# Fitting an antibody to a charged helix and its neighbouring loops

Charged side chains are comfortable in water, so a binder that covers them must make up for the water it displaces. This site, on a thiamine-binding protein domain-containing protein from Actinomycetota, poses that problem across a helix and nearby loops, where aspartates, glutamates and an arginine lie among nonpolar groups.

Target sequence: MARLDFTVEPFHEGRPGAHVTAPVDALSERGVEVDFGAFGTSCEIDPDALPEAIADVVRAAFANGATRLTIEVAGGDGESA

The starting binder is an antibody Fv, a pair of heavy-chain and light-chain variable domains: VH: QVQLQESGPGLVKPSETLSLTCTVSGFSVSEISVHWVRQAPGKGLEWLGVIYYIGNTNYNTPFTSRLTISVDTSKNQFSLKLSSVTAADTAVYYCARDRRLGLRHWGQGTLVTVSS VL: EIVLTQSPDFQSVTPKEKVTITCRASQSVDVFLHWYQQKPDQSPKLLIKHASELESGIPSRFSGSGSGTDFTLTINSLEAEDAATYYCQQSLSNPWTFGQGTKLEIK

Predicted structure:
């Protein structure tokens, strides 16, 4: 599994707008559960699905008024083999 | 433009398998995730499970041994099978589409009665 | 599993009054809590998404609030057509869960 972390701006804890919730929903539609909090959203994704998941997050954020999206990915490095 | 419609036998005998289909129009089943929800007469809504558009499933804990949700892309349908049914499985069964914002599109529901 | 507990189970109300329905989650769902209306012999209808976002086509007398574990659906100035059963539902964690429902009747 690879780790995907992202933050969407602007962000107000307890009051996230659609640009923050839509990426989470997009991941949910792929069956991905997230850790959602003040420091961003974190999840684990099969490396083979990671490009499409990132694309969905990017599309959802900017379609809903995100001004900045920061993404960090950490590879699974073959741990799943 | 999204339409979902459940269909099934209406009556199923105890210990047998309940089989339902959800026919989709307006888009391809390979592009959507579908949830199954049921409602016993006079009772609340119970989430059964989901098939995600990437093909994997997740089932509510009480149903993990009895429930199968699948997709048939050639017929543009989703299917639900629930094995070893009892009277407690009598309910209206819904399929509903997940579209980023909870369950926005629901079928009309189909009643399944489990009776001898 | 996240349990959603609604209050009250049943309420008989007079038209034009304000109605408040609560939903309490057994653990935080942040804003991933949604509200549905179900009239007799109909499928559920989405009213409120993400705790407070009104679904398109839903009258402005409906509103939602809360985050975390405590949520409220409010109907300002109840109309006769609002007689229905209302459910909250969380989508943050599998399994997805619904509250037990709140039935509203008109006096």
């Amino acid at each position: 599994m690879a780790r995907l972390d992202f933050t969407v701006e602007p962000f107000h804890e307890g009051r996230p707008g659609a640009h923050v919730t839509a990426p989470v929903d997009a991941l949910s539609e792929r069956g991905v559960e997230v850790d959602f909090g003040a420091f961003g959203t974190s999840c684990e994704i099969d490396p083979d699905a990671l490009p499409e998941a990132i694309a969905d997050v990017v599309r959802a954020a900017f379609a809903n008024g995100a001004t900045r999206l920061t993404i960090e990915v950490a590879g699974g490095d073959g741990e799943s083999a | 433009q999204v339409q979902l419609q459940e269909s099934g036998p209406g009556l199923v005998k105890p210990s047998e398998t309940l089989s339902l289909t959800c026919t989709v129009s307006g888009f391809s089943v390979s592009e959507i995730s579908v949830h199954w929800v049921r409602q016993a007469p006079g009772k609340g809504l119970e989430w059964l499970g989901v098939i995600y558009y990437i093909g994997n499933t997740n089932y509510n804990t009480p149903f993990t041994s009895r429930l199968t949700i699948s997709v048939d892309t050639s017929k543009n349908q989703f299917s639900l099978k629930l094995s070893s049914v009892t009277a407690a499985d009598t309910a209206v069964y819904y399929c509903a589409r997940d579209r980023r914002l909870g369950l926005r599109h629901w079928g009309q529901g189909t009643l399944v009665t489990v009776s001898s | 599993e996240i349990v959603l507990t609604q209050s009250p189970d049943f309420q008989s109300v007079t038209p034009k009054e304000k109605v408040t329905i609560t939903c309490r989650a057994s653990q935080s769902v942040d804003v991933f809590l949604h509200w549905y209306q179900q009239k007799p012999d109909q499928s559920p209808k989405l009213l409120i998404k993400h705790a407070s976002e009104l679904e398109s086509g839903i009258p402005s007398r409906f509103s939602g609030s809360g985050s975390g574990t405590d949520f409220t659906l409010t109907i300002n100035s109840l109309e006769a057509e609002d007689a229905a059963t209302y459910y909250c539902q969380q989508s943050l964690s599998n399994p997805w869960t619904f509250g037990q429902g709140t039935k509203l009747e008109i006096k």

Numbering runs sequentially along each chain. At the start, the heavy-chain binding loops (CDRs) gather around target D25, E29 and R30, while the light-chain loops reach target residues including P16, T21, E33 and F36. Each variant is made from and compared with the incumbent, the best design so far. However plausible, all structures and binding effects here are computed, not measured.

## Light-chain D30E

What does a longer acid do in CDR-L1?

Prediction: The modelled interaction gets much weaker. Light-chain D30 rests against target F36, whereas the glutamate variant has no reliable placement on the target. Since the charge is unchanged, the extra length may be the difficulty.

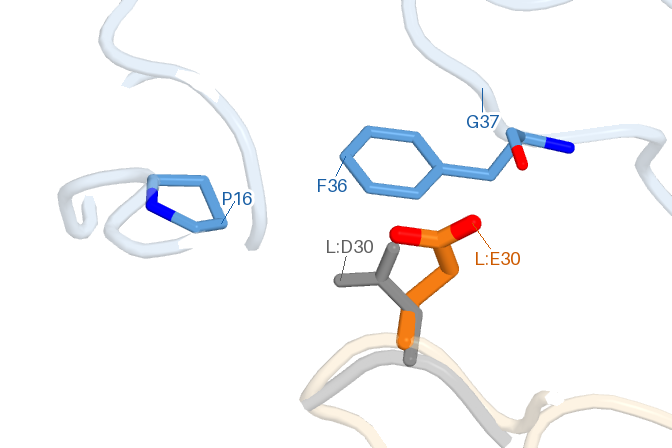
Light-chain D30E near target P16, F36 and G37, with the old side chain gray, the new one orange and target residues blue. Dashes in these pictures mark polar contacts in a single prediction; the description keeps to bonds found in a majority of the models.

## Light-chain L92F

How does an aromatic ring fare in place of this CDR-L3 leucine?

Prediction: Computed affinity falls sharply. Light-chain L92 only grazes target V34, and with phenylalanine no dependable complex emerges. The ring may be too bulky, though so slight a contact cannot settle the cause.

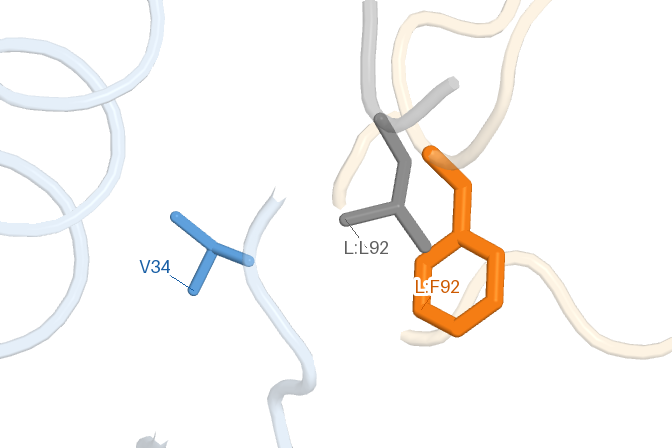
Light-chain L92F beside target V34.

## Heavy-chain Y53G + light-chain S91A

What follows when side chains shrink in both CDR-H2 and CDR-L3?

Prediction: The pair scores far below the incumbent. Heavy-chain Y53 lies against target E29 and R30 and hydrogen-bonds to R30 and D56, while light-chain S91 just brushes target S28. The variant's binding geometry is uncertain. Losing the tyrosine seems the likelier cause, but the two effects cannot be separated.

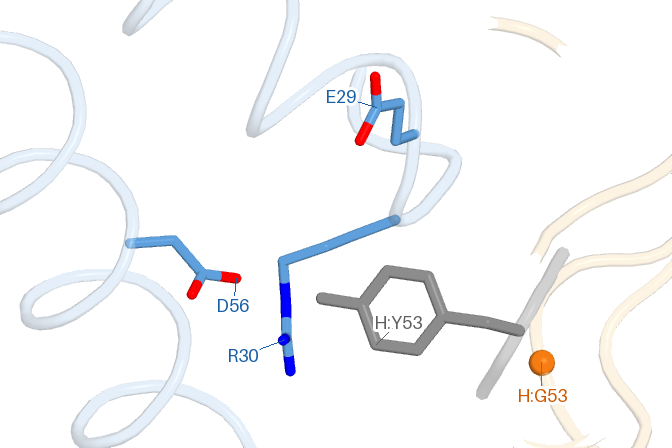
Heavy-chain Y53G laid onto the earlier design's pose, with target E29, R30 and D56.

## Heavy-chain L101H

Does a polar ring at this CDR-H3 position make a difference?

Prediction: Modelled affinity is essentially unchanged, and the starting design remains the incumbent. Heavy-chain L101 scarcely reaches target D25, whereas histidine sits against it and forms a hydrogen bond. That bond may only repay the cost of taking polar groups out of water.

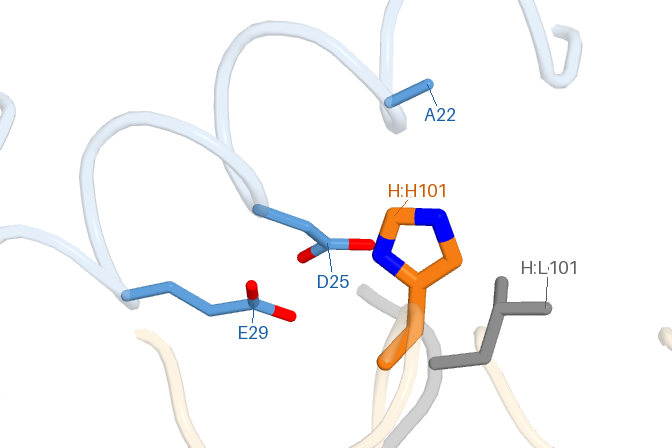
Heavy-chain L101H with target A22, D25 and E29.

## Heavy-chain Y53R

What happens when arginine replaces this CDR-H2 tyrosine?

Prediction: The substitution is expected to weaken binding. Tyrosine contacts target E29, R30 and D56, but the arginine variant cannot be placed with confidence. A positive charge might suit the acids, yet it would also approach target R30, and the aromatic packing surface is gone.

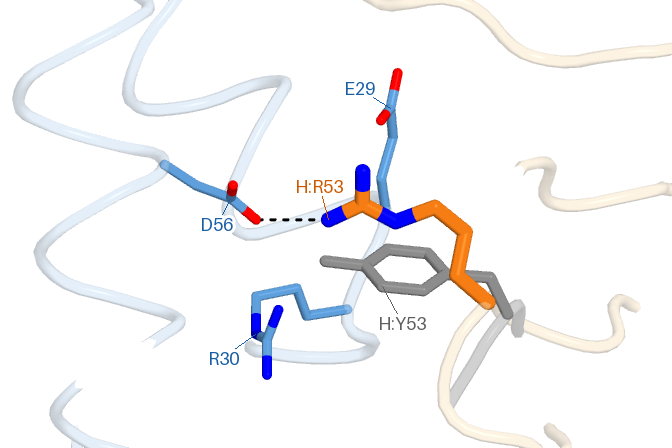
Heavy-chain Y53R with target E29, R30 and D56.

## Light-chain W96S

How does the design respond to exchanging a CDR-L3 tryptophan for serine?

Prediction: The variant scores below the incumbent. Light-chain W96 makes only glancing contact with target S28, and the serine variant has no well-defined bound arrangement. Target contacts explain little here; the large ring may support the surrounding antibody loops.

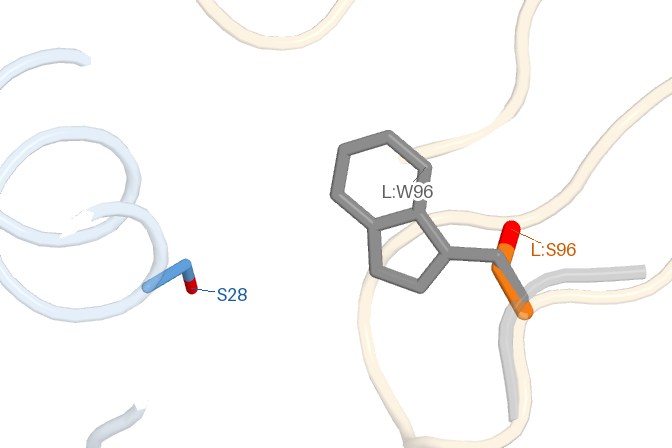
Light-chain W96S near target S28.

## Light-chain A51V + N94T

What comes of placing branched side chains in CDR-L2 and CDR-L3?

Prediction: Together they make the modelled interaction far weaker. Light-chain A51 has no consistent target contact, while light-chain N94 lies against target E33 and hydrogen-bonds to it through backbone and side chain. The variant yields no trustworthy pose. Threonine could disturb those bonds, or valine could crowd its own loop.

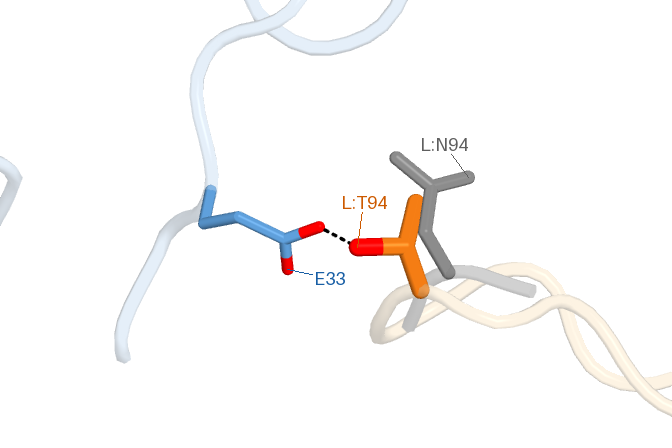
Light-chain N94T beside target E33.

## Heavy-chain D98L

What if this CDR-H3 acid becomes nonpolar?

Prediction: Expected affinity drops steeply. Heavy-chain D98 sits close to the like charge of target E29. Leucine removes that repulsion, yet its complex cannot be modelled reliably. A hydrocarbon side chain may be a poor neighbour for polar groups that need hydrogen-bond partners.

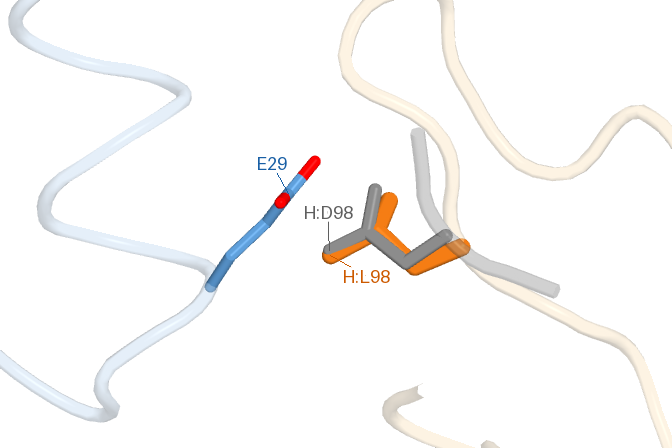
Heavy-chain D98L near target E29.

## Heavy-chain I54D

How does an acid compare with isoleucine in CDR-H2?

Prediction: It scores far below the incumbent, which is still the starting design. Heavy-chain I54 leans on target R30. Aspartate could in principle pair with that arginine, but no convincing bound structure appears. Nonpolar packing may matter more here than an opposite charge.

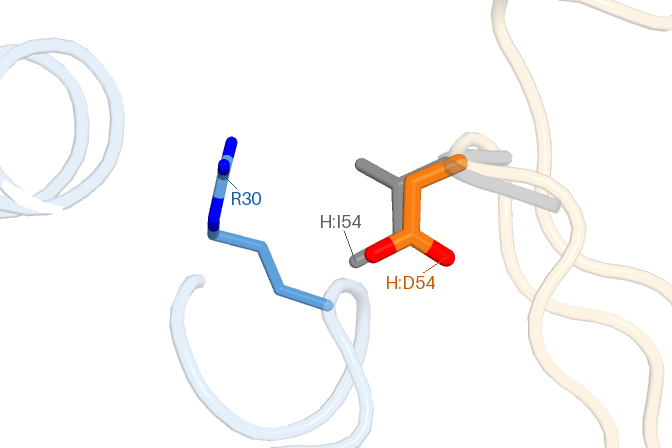
Heavy-chain I54D laid onto the earlier design's pose, beside target R30.

## Heavy-chain D98Q

What does glutamine do in place of the CDR-H3 aspartate?

Prediction: The modelled interaction gets much stronger, and this variant becomes the incumbent. Where aspartate faced a like charge, glutamine packs against target E29 and hydrogen-bonds to target D25 and S28. Given the leucine result, the benefit probably combines removing the charge with supplying a polar group.

The neighbours adjust too. Heavy-chain L101 gains packing against target V24, heavy-chain Y52 shifts from target R30 to S28, and heavy-chain S33 bonds to the side chain of target E29 instead of its backbone. Heavy-chain Y53 loses its bond to target R30.

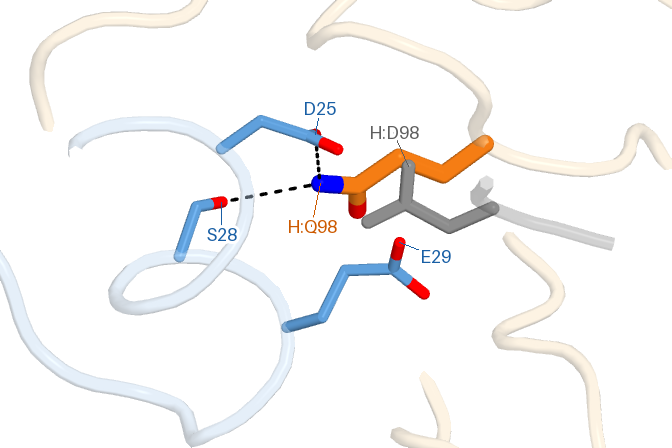
Heavy-chain D98Q with target D25, S28 and E29.

## Heavy-chain Y52N

What is the effect of trading this CDR-H2 ring for a small amide?

Prediction: The trade is predicted to weaken binding greatly. In the incumbent, heavy-chain Y52 covers target S28, E29 and G31. With asparagine the antibody's placement becomes uncertain, suggesting that the broad ring helps seat it at the end of the helix.

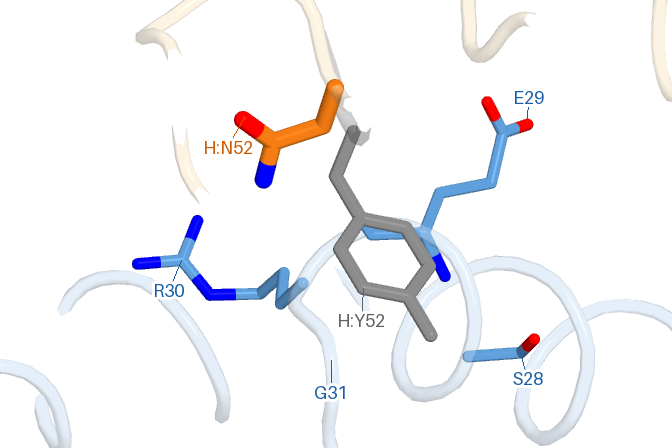
Heavy-chain Y52N laid onto the earlier design's pose, with target S28, E29, R30 and G31.

## Heavy-chain Q98N

How does a shorter amide behave in CDR-H3?

Prediction: Computed affinity falls a long way. Glutamine hydrogen-bonds to target D25 and S28, whereas asparagine bonds to target E29 instead. Heavy-chain L101 also loses its packing against target V24 and its backbone bond to target D25. Gains elsewhere, including a salt bridge from heavy-chain R100 to target D25, do not compensate. Glutamine's reach appears to matter.

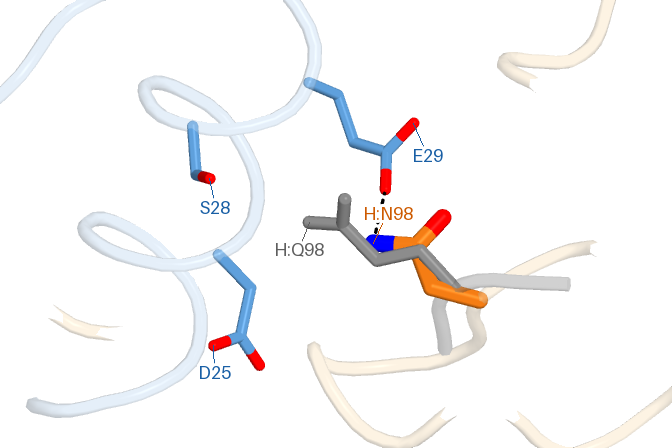
Heavy-chain Q98N with target D25, S28 and E29.

## Heavy-chain L101K

What does another positive charge in CDR-H3 bring?

Prediction: The variant scores far below the incumbent. Heavy-chain L101 now nestles against target V24 and D25, with its backbone bonded to D25. Lysine leaves the binding mode unresolved despite that nearby acid, perhaps because its long, charged side chain does not fit the space.

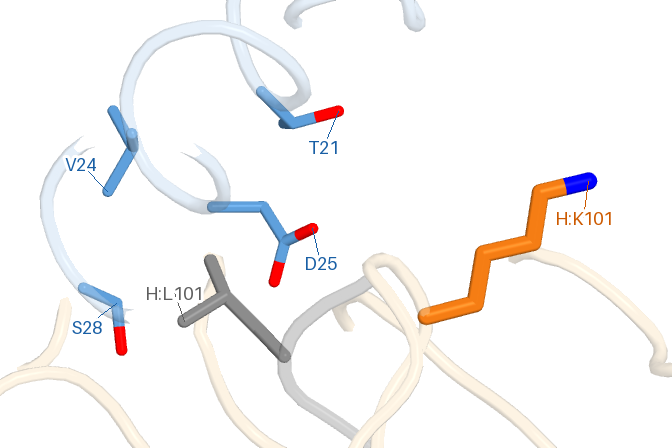
Heavy-chain L101K laid onto the earlier design's pose, with target T21, V24, D25 and S28.

## Heavy-chain L101N + light-chain S93R

How do an amide in CDR-H3 and an arginine in CDR-L3 fare together?

Prediction: Modelled affinity rises, and both join heavy-chain D98Q in the incumbent. Heavy-chain N101 gives up leucine's contact with target V24 but stays against D25 and hydrogen-bonds to D25 and S28. Light-chain R93 exchanges serine's bond to target E33 for a salt bridge with target D35 and a bond to the backbone of target V34. Either substitution, or both, could supply the gain.

Meanwhile, heavy-chain Y52 and Y53 recover their contacts with target R30, and heavy-chain Q98 loses its bond to target D25.

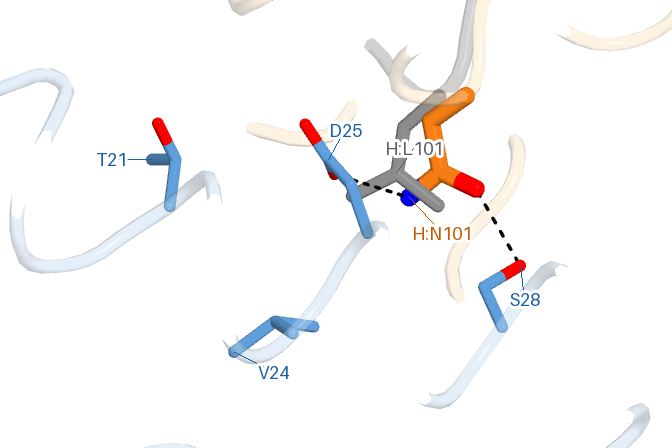
Heavy-chain L101N with target T21, V24, D25 and S28.

## Light-chain D30E

What does the longer CDR-L1 acid do in the present incumbent?

Prediction: The modelled interaction gets weaker. Glutamate touches target F36 as aspartate does, but light-chain S67 loses contact with target G14, and light-chain N94 loses a hydrogen bond to target E33. The added length may nudge the light chain out of position.

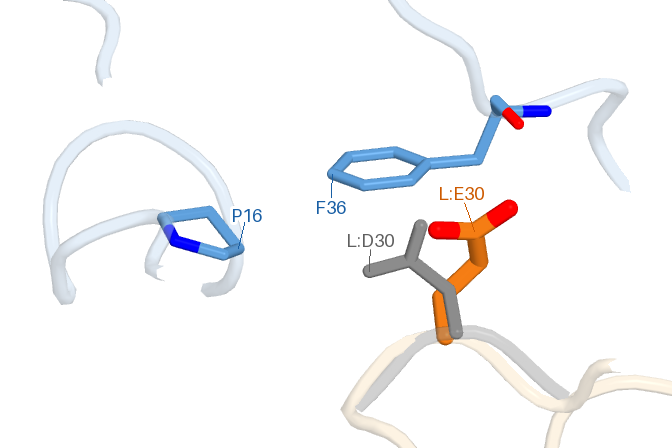
Light-chain D30E with target P16 and F36.

## Heavy-chain R100F

What changes when phenylalanine replaces this CDR-H3 arginine?

Prediction: Binding is expected to weaken. Heavy-chain R100 lies along target A22 and D25, hydrogen-bonds to target T21 and forms a salt bridge with D25. Phenylalanine keeps only the bond from its backbone to target E29, so arginine's charge and reach both seem useful.

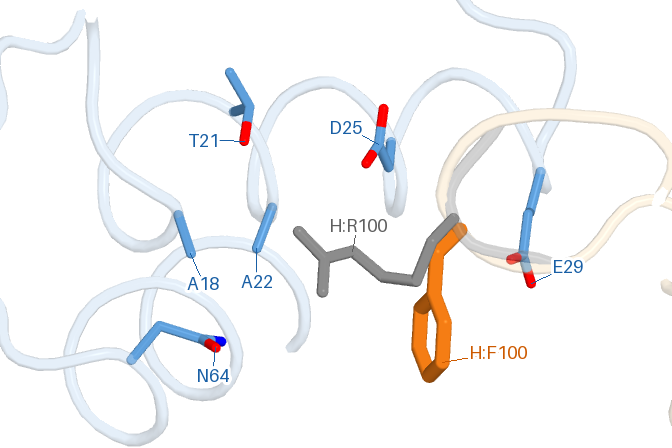
Heavy-chain R100F with target A18, T21, A22, D25, E29 and N64.

## Heavy-chain N101I

How does a branched hydrocarbon compare with the CDR-H3 asparagine?

Prediction: Isoleucine scores below the incumbent. Asparagine's hydrogen bonds to target D25 and S28 give way to a marginal contact with D25, and heavy-chain R100 loses its hold on target T21 and A22. The small amide may both engage the helix and help position its neighbour.

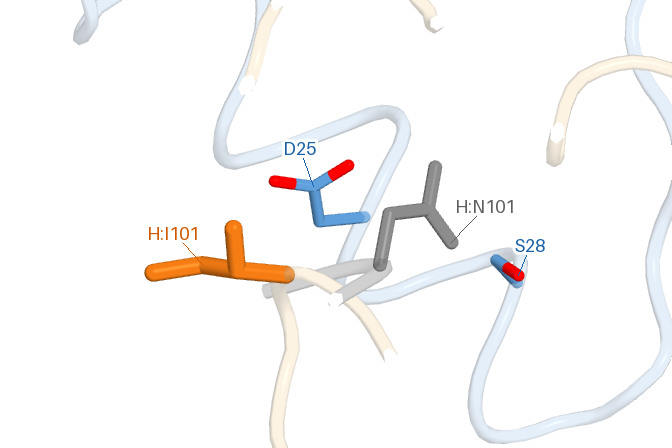
Heavy-chain N101I with target D25 and S28.

## Light-chain N94R

What results from a second, adjacent arginine in CDR-L3?

Prediction: The substitution is predicted to strengthen binding and is carried forward. Light-chain N94 hydrogen-bonds to target E33 through backbone and side chain. Arginine keeps the backbone bond, lies against E33 in a salt bridge, and also bonds to the backbone of target G31. Complementary charge and longer reach plausibly explain the gain.

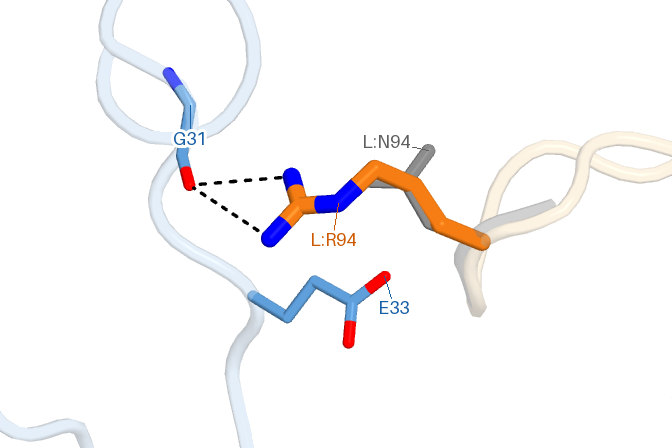
Light-chain N94R with target G31 and E33.

## Heavy-chain D98Q + L101N with light-chain S93R + N94R

The best design overall carries these four substitutions. Its predicted affinity is far above that of the start, and its interface is modelled with confidence.

Final sequences: VH: QVQLQESGPGLVKPSETLSLTCTVSGFSVSEISVHWVRQAPGKGLEWLGVIYYIGNTNYNTPFTSRLTISVDTSKNQFSLKLSSVTAADTAVYYCARQRRNGLRHWGQGTLVTVSS VL: EIVLTQSPDFQSVTPKEKVTITCRASQSVDVFLHWYQQKPDQSPKLLIKHASELESGIPSRFSGSGSGTDFTLTINSLEAEDAATYYCQQSLRRPWTFGQGTKLEIK

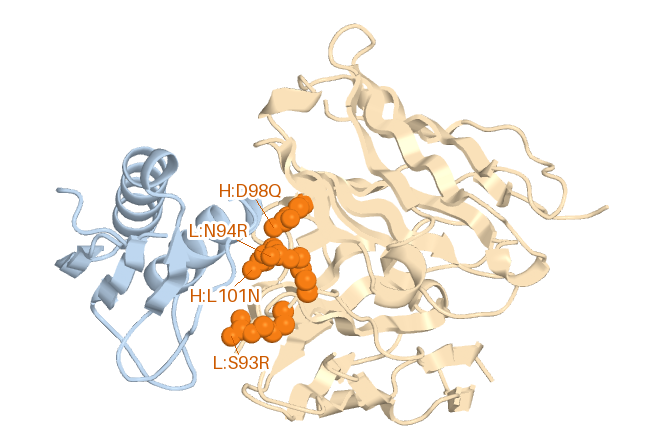
The whole final complex, with the target pale blue, the binder pale orange and side chains that differ from the start as orange spheres.

## What this target wants from a binder

Along the helix bearing target D25, S28 and E29, the predictions favor hydrogen-bond donors of suitable length: heavy-chain Q98, R100 and N101. At the acidic loop bearing target E33 and D35, they favor arginine at light-chain position 94, and possibly at 93, whose contribution is never isolated.

Around these polar contacts, the predictions favor keeping the packing surfaces: aromatic heavy-chain Y52 and Y53 and nonpolar I54 near target R30, and the short light-chain D30 against target F36. Light-chain L92 and W96 also appear worth keeping despite their slight contacts.

The predictions argue against an acid, a leucine or a shorter amide at heavy-chain position 98, against phenylalanine at heavy-chain 100, and against isoleucine at heavy-chain 101. They also discourage adding a charge merely because its opposite is nearby, as heavy-chain Y53R, I54D and L101K illustrate. Charge appears to help where the side chain can reach its partner while preserving the surrounding fit.